# Nanobody substitutions at the surface of an archaeal VapC

The target is an archaeal VapC ribonuclease, a member of a family best known as the toxins of toxin-antitoxin systems. The site is a patch of helices and adjoining loops, where hydrophobic side chains lie among charged ones.

Target sequence: MAIFIDTGLFLALYNAEDAHHQRSKELFKDALTGSLGRIYTSDYVIDEAITIIMVRTKQHNLAAELGKYLIESPRITKLTVDGDVFTEAWRIFQSLNDKFLSFTDCTSLALLEKHRLNQIMSFDHGFDGLTKRIA

The starting binder is a 121-residue nanobody: QVQLVESGGGLVQAGGSLRLSCAASGYTSSIESMGWFRQAPGKEREGVAAMEFGVEITLYADSVKGRFTISRDKGKNTVYLQMDSLKPEDTATYYCAALDGHPFSTDTDQWGQGTQVTVSS

Computed backbone of the complex, before any changes:
Amino acid sequence: MAIFIDTGLFLALYNAEDAHHQRSKELFKDALTGSLGRIYTSDYVIDEAITIIMVRTKQHNLAAELGKYLIESPRITKLTVDGDVFTEAWRIFQSLNDKFLSFTDCTSLALLEKHRLNQIMSFDHGFDGLTKRIA
Amino acid sequence: QVQLVESGGGLVQAGGSLRLSCAASGYTSSIESMGWFRQAPGKEREGVAAMEFGVEITLYADSVKGRFTISRDKGKNTVYLQMDSLKPEDTATYYCAALDGHPFSTDTDQWGQGTQVTVSS
């Protein structure tokens, strides 16, 4: 059993004004108990999370704190978007022409398949019908 | 290397309170989570409470929810366990740990020496 966590979850955790802040804490608490298995994310998700929180809040210190946690936490396994994953994500993006999933979301779907992960913790309804979504 | 020192244990009557402290020293810059475990004689060590520092999330064993509170001093690597409404079944040696896995896993090698809590009827 395992859980992949996407960008929006981490953004909500680090911004007390986010509409999903309290829900994100509840969900991440469930993940921290081990009840959802090993916690995964990716280098592309980390990049997106740091960038978005920097742009939205204009607080470099908050972005650095988020980045430090995601990069250094021993409880989070960080998967790499390598050349094969990148190529597969591009194929997924092209095939999902009626969804509003970002390229990063498509890299997440490719990683889920490569690593045989079957669920994502995400507030993005675009994952519905593509993988099991925990929200 | 990290050194963990527990304090605050003692003898207390059922219904009473104690506050445990755990101070971390040494190379503490990598500590992102700390927790409290306990072990009664003849039993396995079990998780009691944990705190994930980066996200300020607290976790509790079902047996202590509503009675125990984990907290920390900002800017220090010190955590506390406030134990209220104590019961004889809380009698145990209480250990502090720096957590490098799931918060209630005992697969860490960063333990304190423990402090005894005894709750009398």
């Amino acid at each position: 059993m395992a859980i992949f966590i996407d960008t929006g979850l981490f953004l909500a955790l680090y911004n007390a004004e986010d509409a999903h802040h309290q829900r994100s804490k509840e969900l991440f608490k469930d993940a921290l108990t081990g009840s959802l298995g090993r916690i995964y994310t990716s280098d592309y998700v980390i990049d997106e999370a740091i960038t978005i929180i920097m742009v939205r809040t204009k607080q470099h210190n908050l972005a650095a704190e988020l980045g430090k946690y995601l990069i250094e936490s021993p409880r989070i396994t960080k998967l790499t978007v390598d050349g094969d994953v990148f190529t597969e994500a591009w194929r997924i993006f092209q095939s999902l022409n009626d969804k509003f999933l970002s390229f990063t979301d498509c890299t997440s779907l490719a990683l889920l398949e490569k690593h045989r992960l079957n669920q994502i913790m995400s507030f993005d309804h675009g994952f519905d019908g593509l993988t099991k979504r925990i929200a | 290397q990290v050194q963990l020192v527990e304090s605050g244990g003692g003898l207390v009557q059922a219904g009473g309170s104690l506050r445990l402290s755990c101070a971390a020293s040494g190379y503490t810059s990598s500590i992102e989570s700390m927790g409290w475990f306990r072990q009664a004689p003849g039993k396995e060590r079990e998780g009691v409470a944990a705190m994930e520092f980066g996200v300020e999330i607290t976790l509790y064993a079902d047996s202590v929810k509503g009675r125990f509170t984990i907290s920390r001093d900002k800017g220090k690597n010190t955590v506390y366990l406030q134990m209220d409404s104590l019961k004889p079944e809380d009698t145990a040696t209480y250990y502090c740990a720096a957590l490098d896995g799931h918060p209630f896993s005992t697969d860490t090698d960063q333990w304190g020496q423990g402090t005894q809590v005894t709750v009398s009827s």

Numbering is sequential along each chain and follows no antibody scheme. Initially, CDR2 supplies most of the interface, reaching target Y14, K25, F28, K29, L32, Y69 and R75, with CDR1 near K68 and CDR3 beside L32 and R75. Nothing here is measured: the structures are predicted, and each effect on binding is a computational judgment of the modelled interface. Every candidate is made from the running best and compared with it.

## I57->Y + L59->F

In CDR2, binder I57 rests against target K25, F28, K29 and L32, while L59 shares K29 and L32. Making both aromatic is predicted to be strongly deleterious. The complex can no longer be modelled reliably. Two rings may crowd this helix face, though either substitution could be responsible.

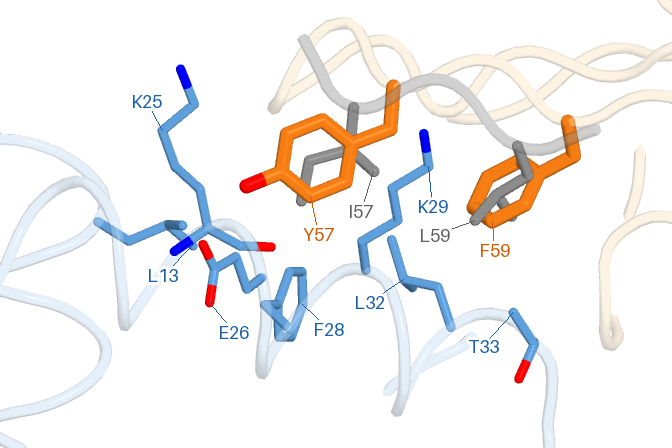
I57->Y + L59->F beside target K25, F28, K29 and L32, with old side chains gray, new ones orange and target residues blue. These views use one predicted model apiece and draw its polar contacts as dashes; the text follows the consensus of the predictions, so the two can differ.

## V55->Y

Binder V55, also in CDR2, sits among the rings of target Y14, F28 and Y69. Tyrosine here ranks far worse, and its placement on the target is uncertain. An aromatic cluster might seem to welcome another ring, but the space probably suits something more compact.

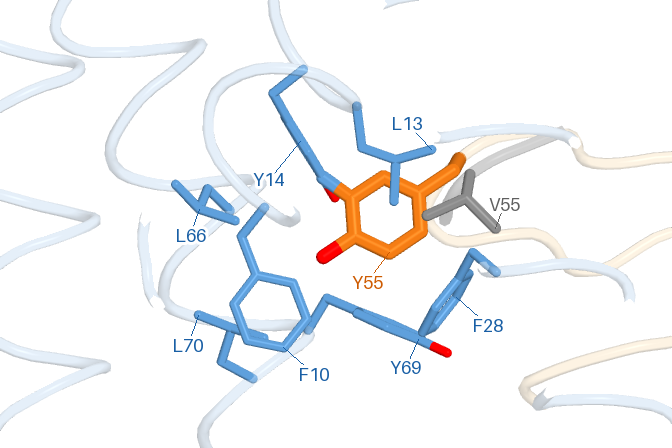
V55->Y with target Y14, F28 and Y69.

## V55->I + L99->Y

This candidate adds one carbon to V55 in that cluster and replaces CDR3 L99, whose backbone hydrogen-bonds to target R75. The pair is computed to be highly unfavorable. No dependable binding mode emerges, and the conservative isoleucine cannot be judged apart from the tyrosine.

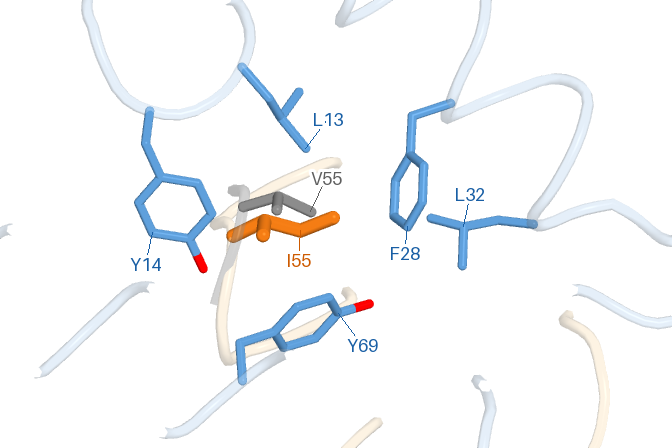
The V55->I substitution near target Y14, F28 and Y69.

## V55->A + L59->D

Here V55 shrinks within the aromatic cluster, and L59, which lies against target K29 and L32, becomes acidic. Affinity is expected to fall sharply, and the model finds no convincing complex. Aspartate could in principle pair with K29, but both substitutions remove hydrophobic surface, which may matter more.

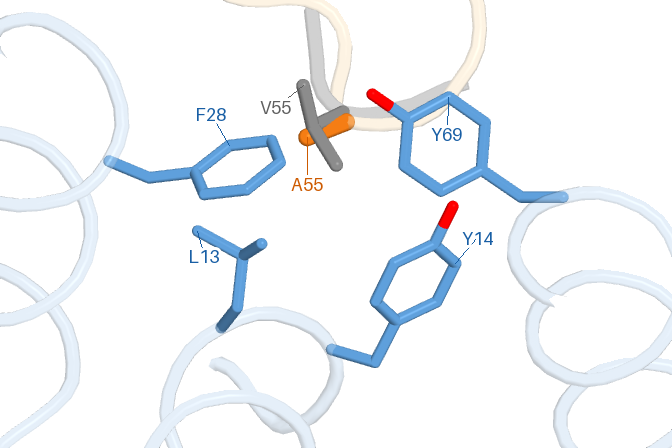
The V55->A substitution with target L13, Y14, F28 and Y69.

## V55->W

The largest side chain now replaces the valine between target Y14, F28 and Y69. It ranks far below the running best, with no trustworthy arrangement of the chains. Like tyrosine, tryptophan changes this position alone, which strengthens the inference that large rings fit poorly.

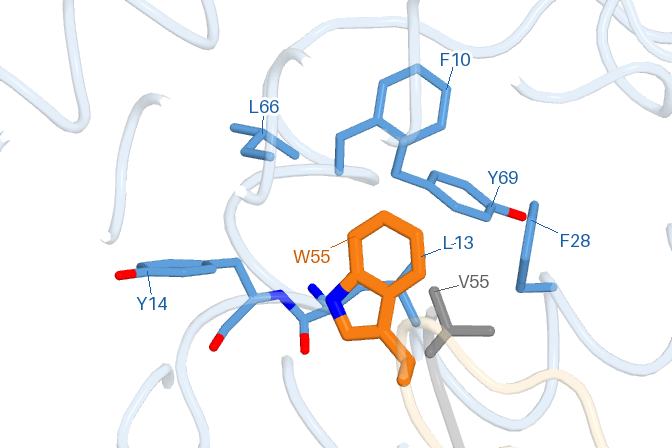
V55->W among target L13, Y14, F28 and Y69.

## E52->K + P103->K

CDR2 E52 forms a salt bridge with target R75, hydrogen-bonds to Y69 and leans on L32, which CDR3 P103 also touches. Two lysines here are predicted to be severely deleterious, leaving the binder without a settled position. Charge reversal beside R75 is a plausible cause, although the second lysine may contribute.

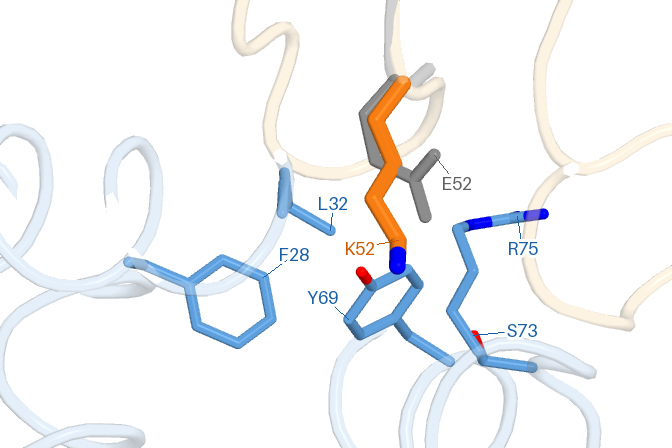
E52->K laid onto the earlier design's pose, with target L32, Y69, S73 and R75.

## E32->F

In CDR1, binder E32 makes a salt bridge with target K68 but also lies close to the like charge of E72. Phenylalanine ranks better, and this candidate becomes the running best. Its ring lies across target K68, Y69, E72, S73 and P74, where a helix runs into a loop. Broad packing and relief of repulsion probably outweigh the lost salt bridge.

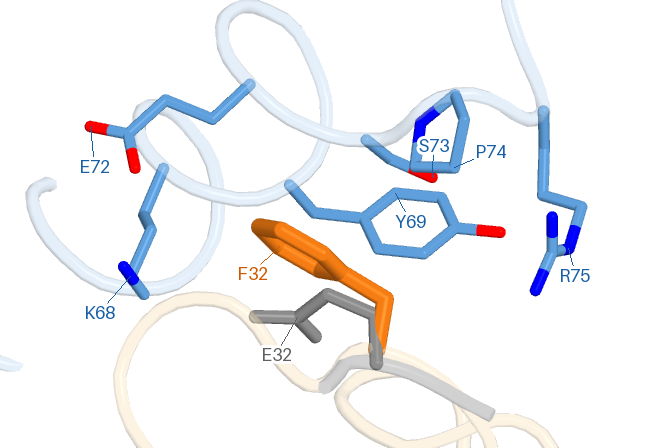
E32->F with target K68, Y69, E72, S73 and P74.

## F32->R

Arginine replaces the new binder F32, which covers that stretch from target K68 to P74. The substitution is computed to be unfavorable, so phenylalanine stays. R32 retains packing only with P74 and forms no salt bridge with E72. The patch seems to reward a flat nonpolar face more than either charge.

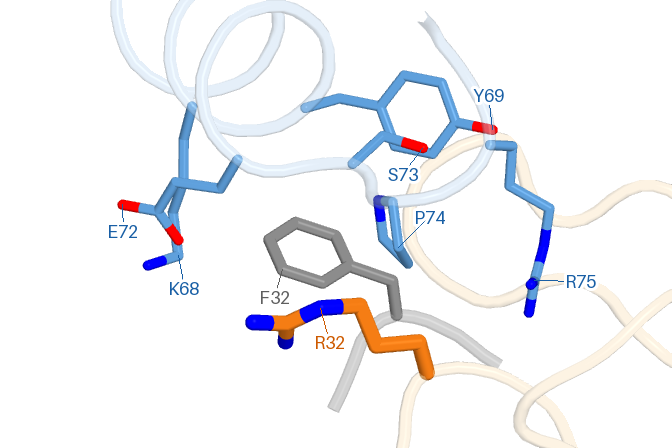
F32->R beside target K68, Y69, E72 and P74.

## G54->D + T58->P

In the running best, CDR2 G54 only grazes target Y14, and the backbone of T58 hydrogen-bonds to K29. Together these substitutions are expected to reduce affinity. D54 hydrogen-bonds to Y14 and contacts Y69, but P58 loses the bond to K29, and binder V55 shifts from Y69 toward L13. Replacing a glycine and introducing a proline both restrict the backbone, so the loop may be distorted.

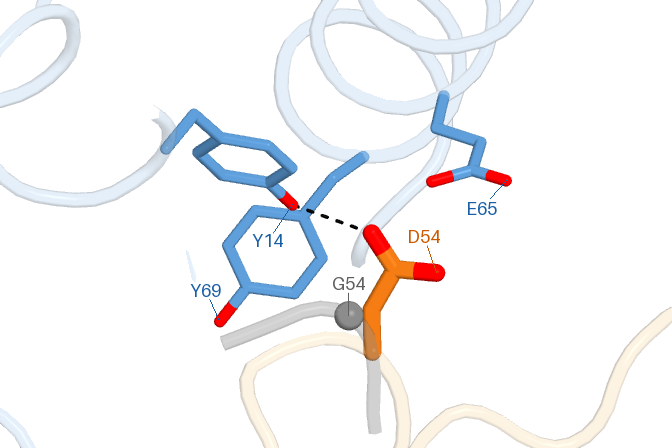
The G54->D substitution with target Y14, E65 and Y69.

## S33->R + F53->E

Binder S33 in CDR1 is in slight contact with target R75, as CDR2 F53 is with Y69. This candidate ranks worse. R33 presses against R75, bringing positive charges together, and the backbone hydrogen bond from binder G101 to R75 disappears. E53 remains marginal at Y69. Repulsion is a likely explanation, though the effect of losing F53 is not separated from it.

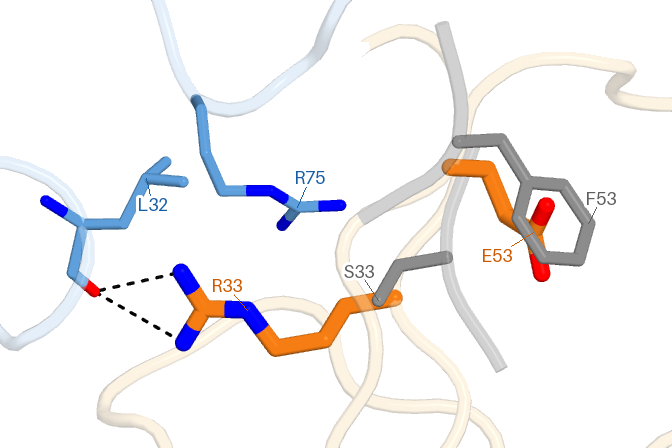
S33->R + F53->E, with target L32 and R75.

## L99->P + P103->L

These CDR3 residues now contribute little, with L99 brushing target R75 and P103 brushing L32. Exchanging their identities is predicted to be beneficial, and both substitutions are carried forward. The P99 backbone hydrogen-bonds to R75, while L103 packs against target L32 and bonds to it backbone to backbone.

Nearby, binder S33 gains a hydrogen bond to R75, H102 reaches target G34, and L59 trades target K29 for T33. Moving the proline may reshape CDR3 to fit this edge of the site, but neither substitution can take the credit alone.

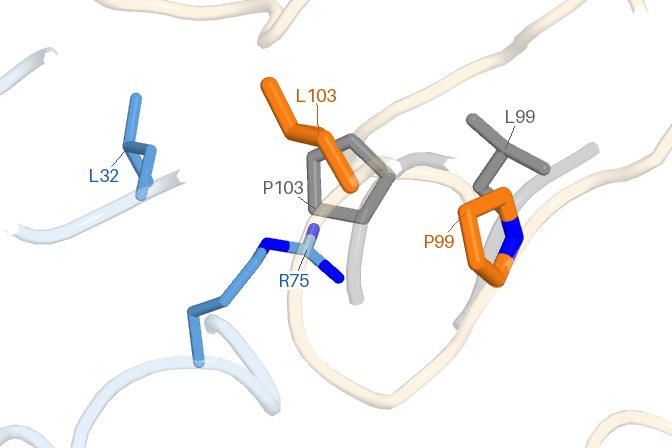
L99->P + P103->L beside target L32 and R75.

## S33->A + H102->Q

Binder S33 hydrogen-bonds to target R75. CDR3 H102 lies against target T33 and G34 and hydrogen-bonds to the T33 backbone. The pair ranks better and joins the running best.

The new side chains do not explain the gain: A33 just reaches R75, and Q102 skims G34, G37 and R75. Binder L103 also loses its backbone bond to target L32. However, the binder's F32 backbone now bonds to R75, E52 adds a hydrogen bond to S73, and L59 regains K29. The benefit may come from the surrounding interface settling differently.

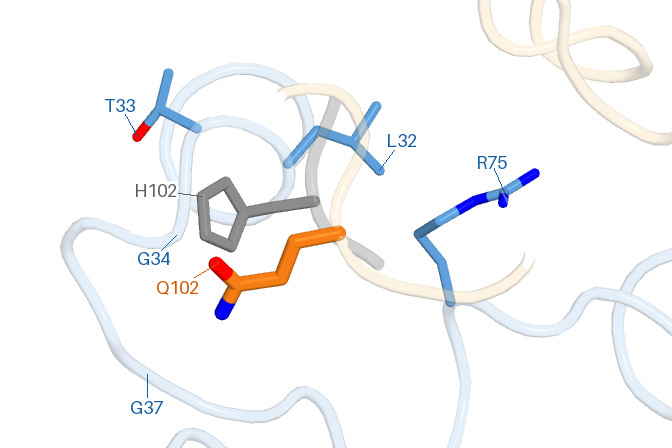
The H102->Q substitution with target T33, G34, G37 and R75.

## F53->Y + V55->H

Binder F53 sits at the fringe of target Y69, and V55 still occupies the Y14, F28 and Y69 cluster. The combination is computed to be strongly unfavorable. H55 keeps those partners, adds L13 and hydrogen-bonds to Y14, while Y53 has no consistent contact and binder Q102 settles against G34.

Meanwhile, binder E52 loses its salt bridge to R75 and its bond to S73, and F32 loses its backbone bond to R75. A ring at position 55 may displace the binder at the expense of this network, though Y53 could share the blame.

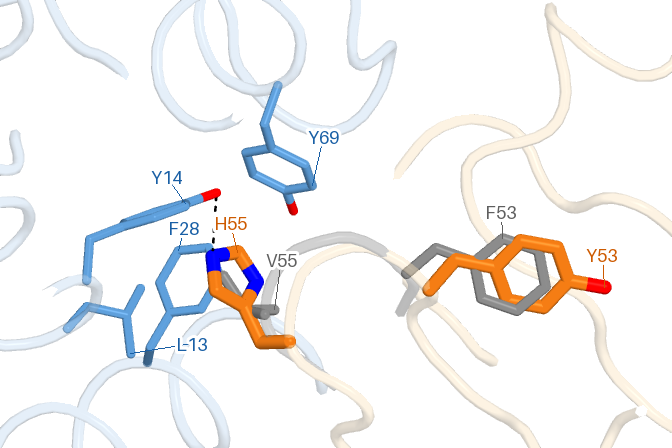
F53->Y + V55->H with target L13, Y14, F28 and Y69.

## F32->S + E52->Y

Binder F32 covers target K68, Y69 and E72 through P74, while E52 engages L32, Y69, S73 and R75. Replacing both is expected to reduce affinity greatly, and the predicted docking becomes unreliable. Serine offers little packing surface and tyrosine cannot form the salt bridge, so two anchors are probably lost together.

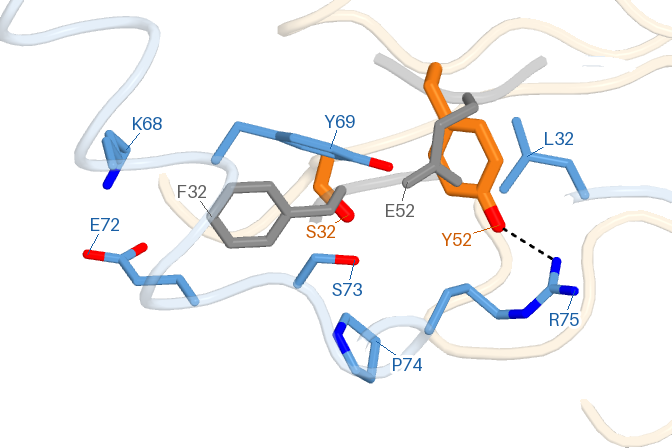
F32->S + E52->Y near target K68, Y69, E72, P74 and R75.

## I57->L

Binder I57 now contacts target F28, K29 and L32. Its isomer leucine is predicted to be neutral, and the running best keeps isoleucine. L57 holds the same partners and adds K25, suggesting that either branching pattern suits this helix face.

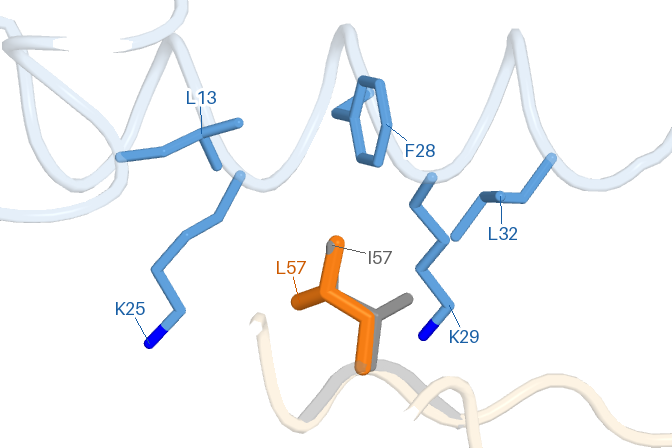
I57->L against target K25, F28, K29 and L32.

## What the target wants from a binder

The best design overall carries E32->F + S33->A + L99->P + H102->Q + P103->L. It ranks far better than the start, and its interface is predicted with confidence.

Final sequence: QVQLVESGGGLVQAGGSLRLSCAASGYTSSIFAMGWFRQAPGKEREGVAAMEFGVEITLYADSVKGRFTISRDKGKNTVYLQMDSLKPEDTATYYCAAPDGQLFSTDTDQWGQGTQVTVSS

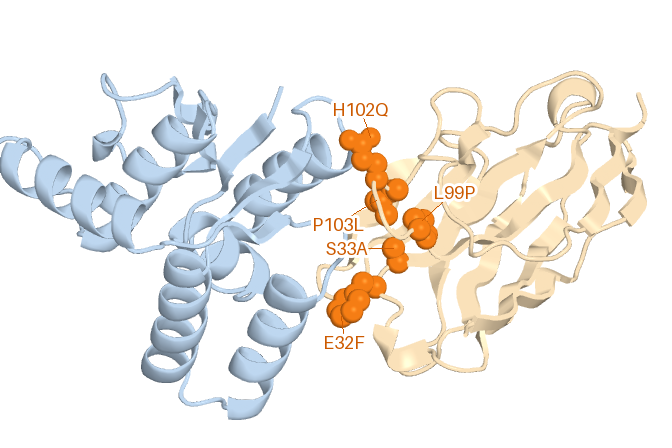
The final complex, with the target pale blue, the binder pale orange and side chains that differ from the start as orange spheres.

The predictions favor a hydrophobic CDR2 surface: compact V55 among target Y14, F28 and Y69, isoleucine or leucine at binder position 57, and L59 against target K29, L32 and T33. The backbones of binder G54 and T58 add hydrogen bonds to Y14 and K29. In CDR1, phenylalanine at position 32 is preferred to glutamate or arginine, the clearest gain from a single substitution.

Target R75 is the polar hub, receiving a salt bridge from binder E52 and backbone hydrogen bonds from F32, P99 and G101. The models favor keeping that acid, with P99 and L103 as one pair and A33 and Q102 as another. They argue against large rings at position 55 and, less directly because those substitutions came in pairs, against positive charge near R75, rings at both 57 and 59, and restricting the CDR2 backbone. Extra local contacts appear to be worth little when the network around R75 is lost.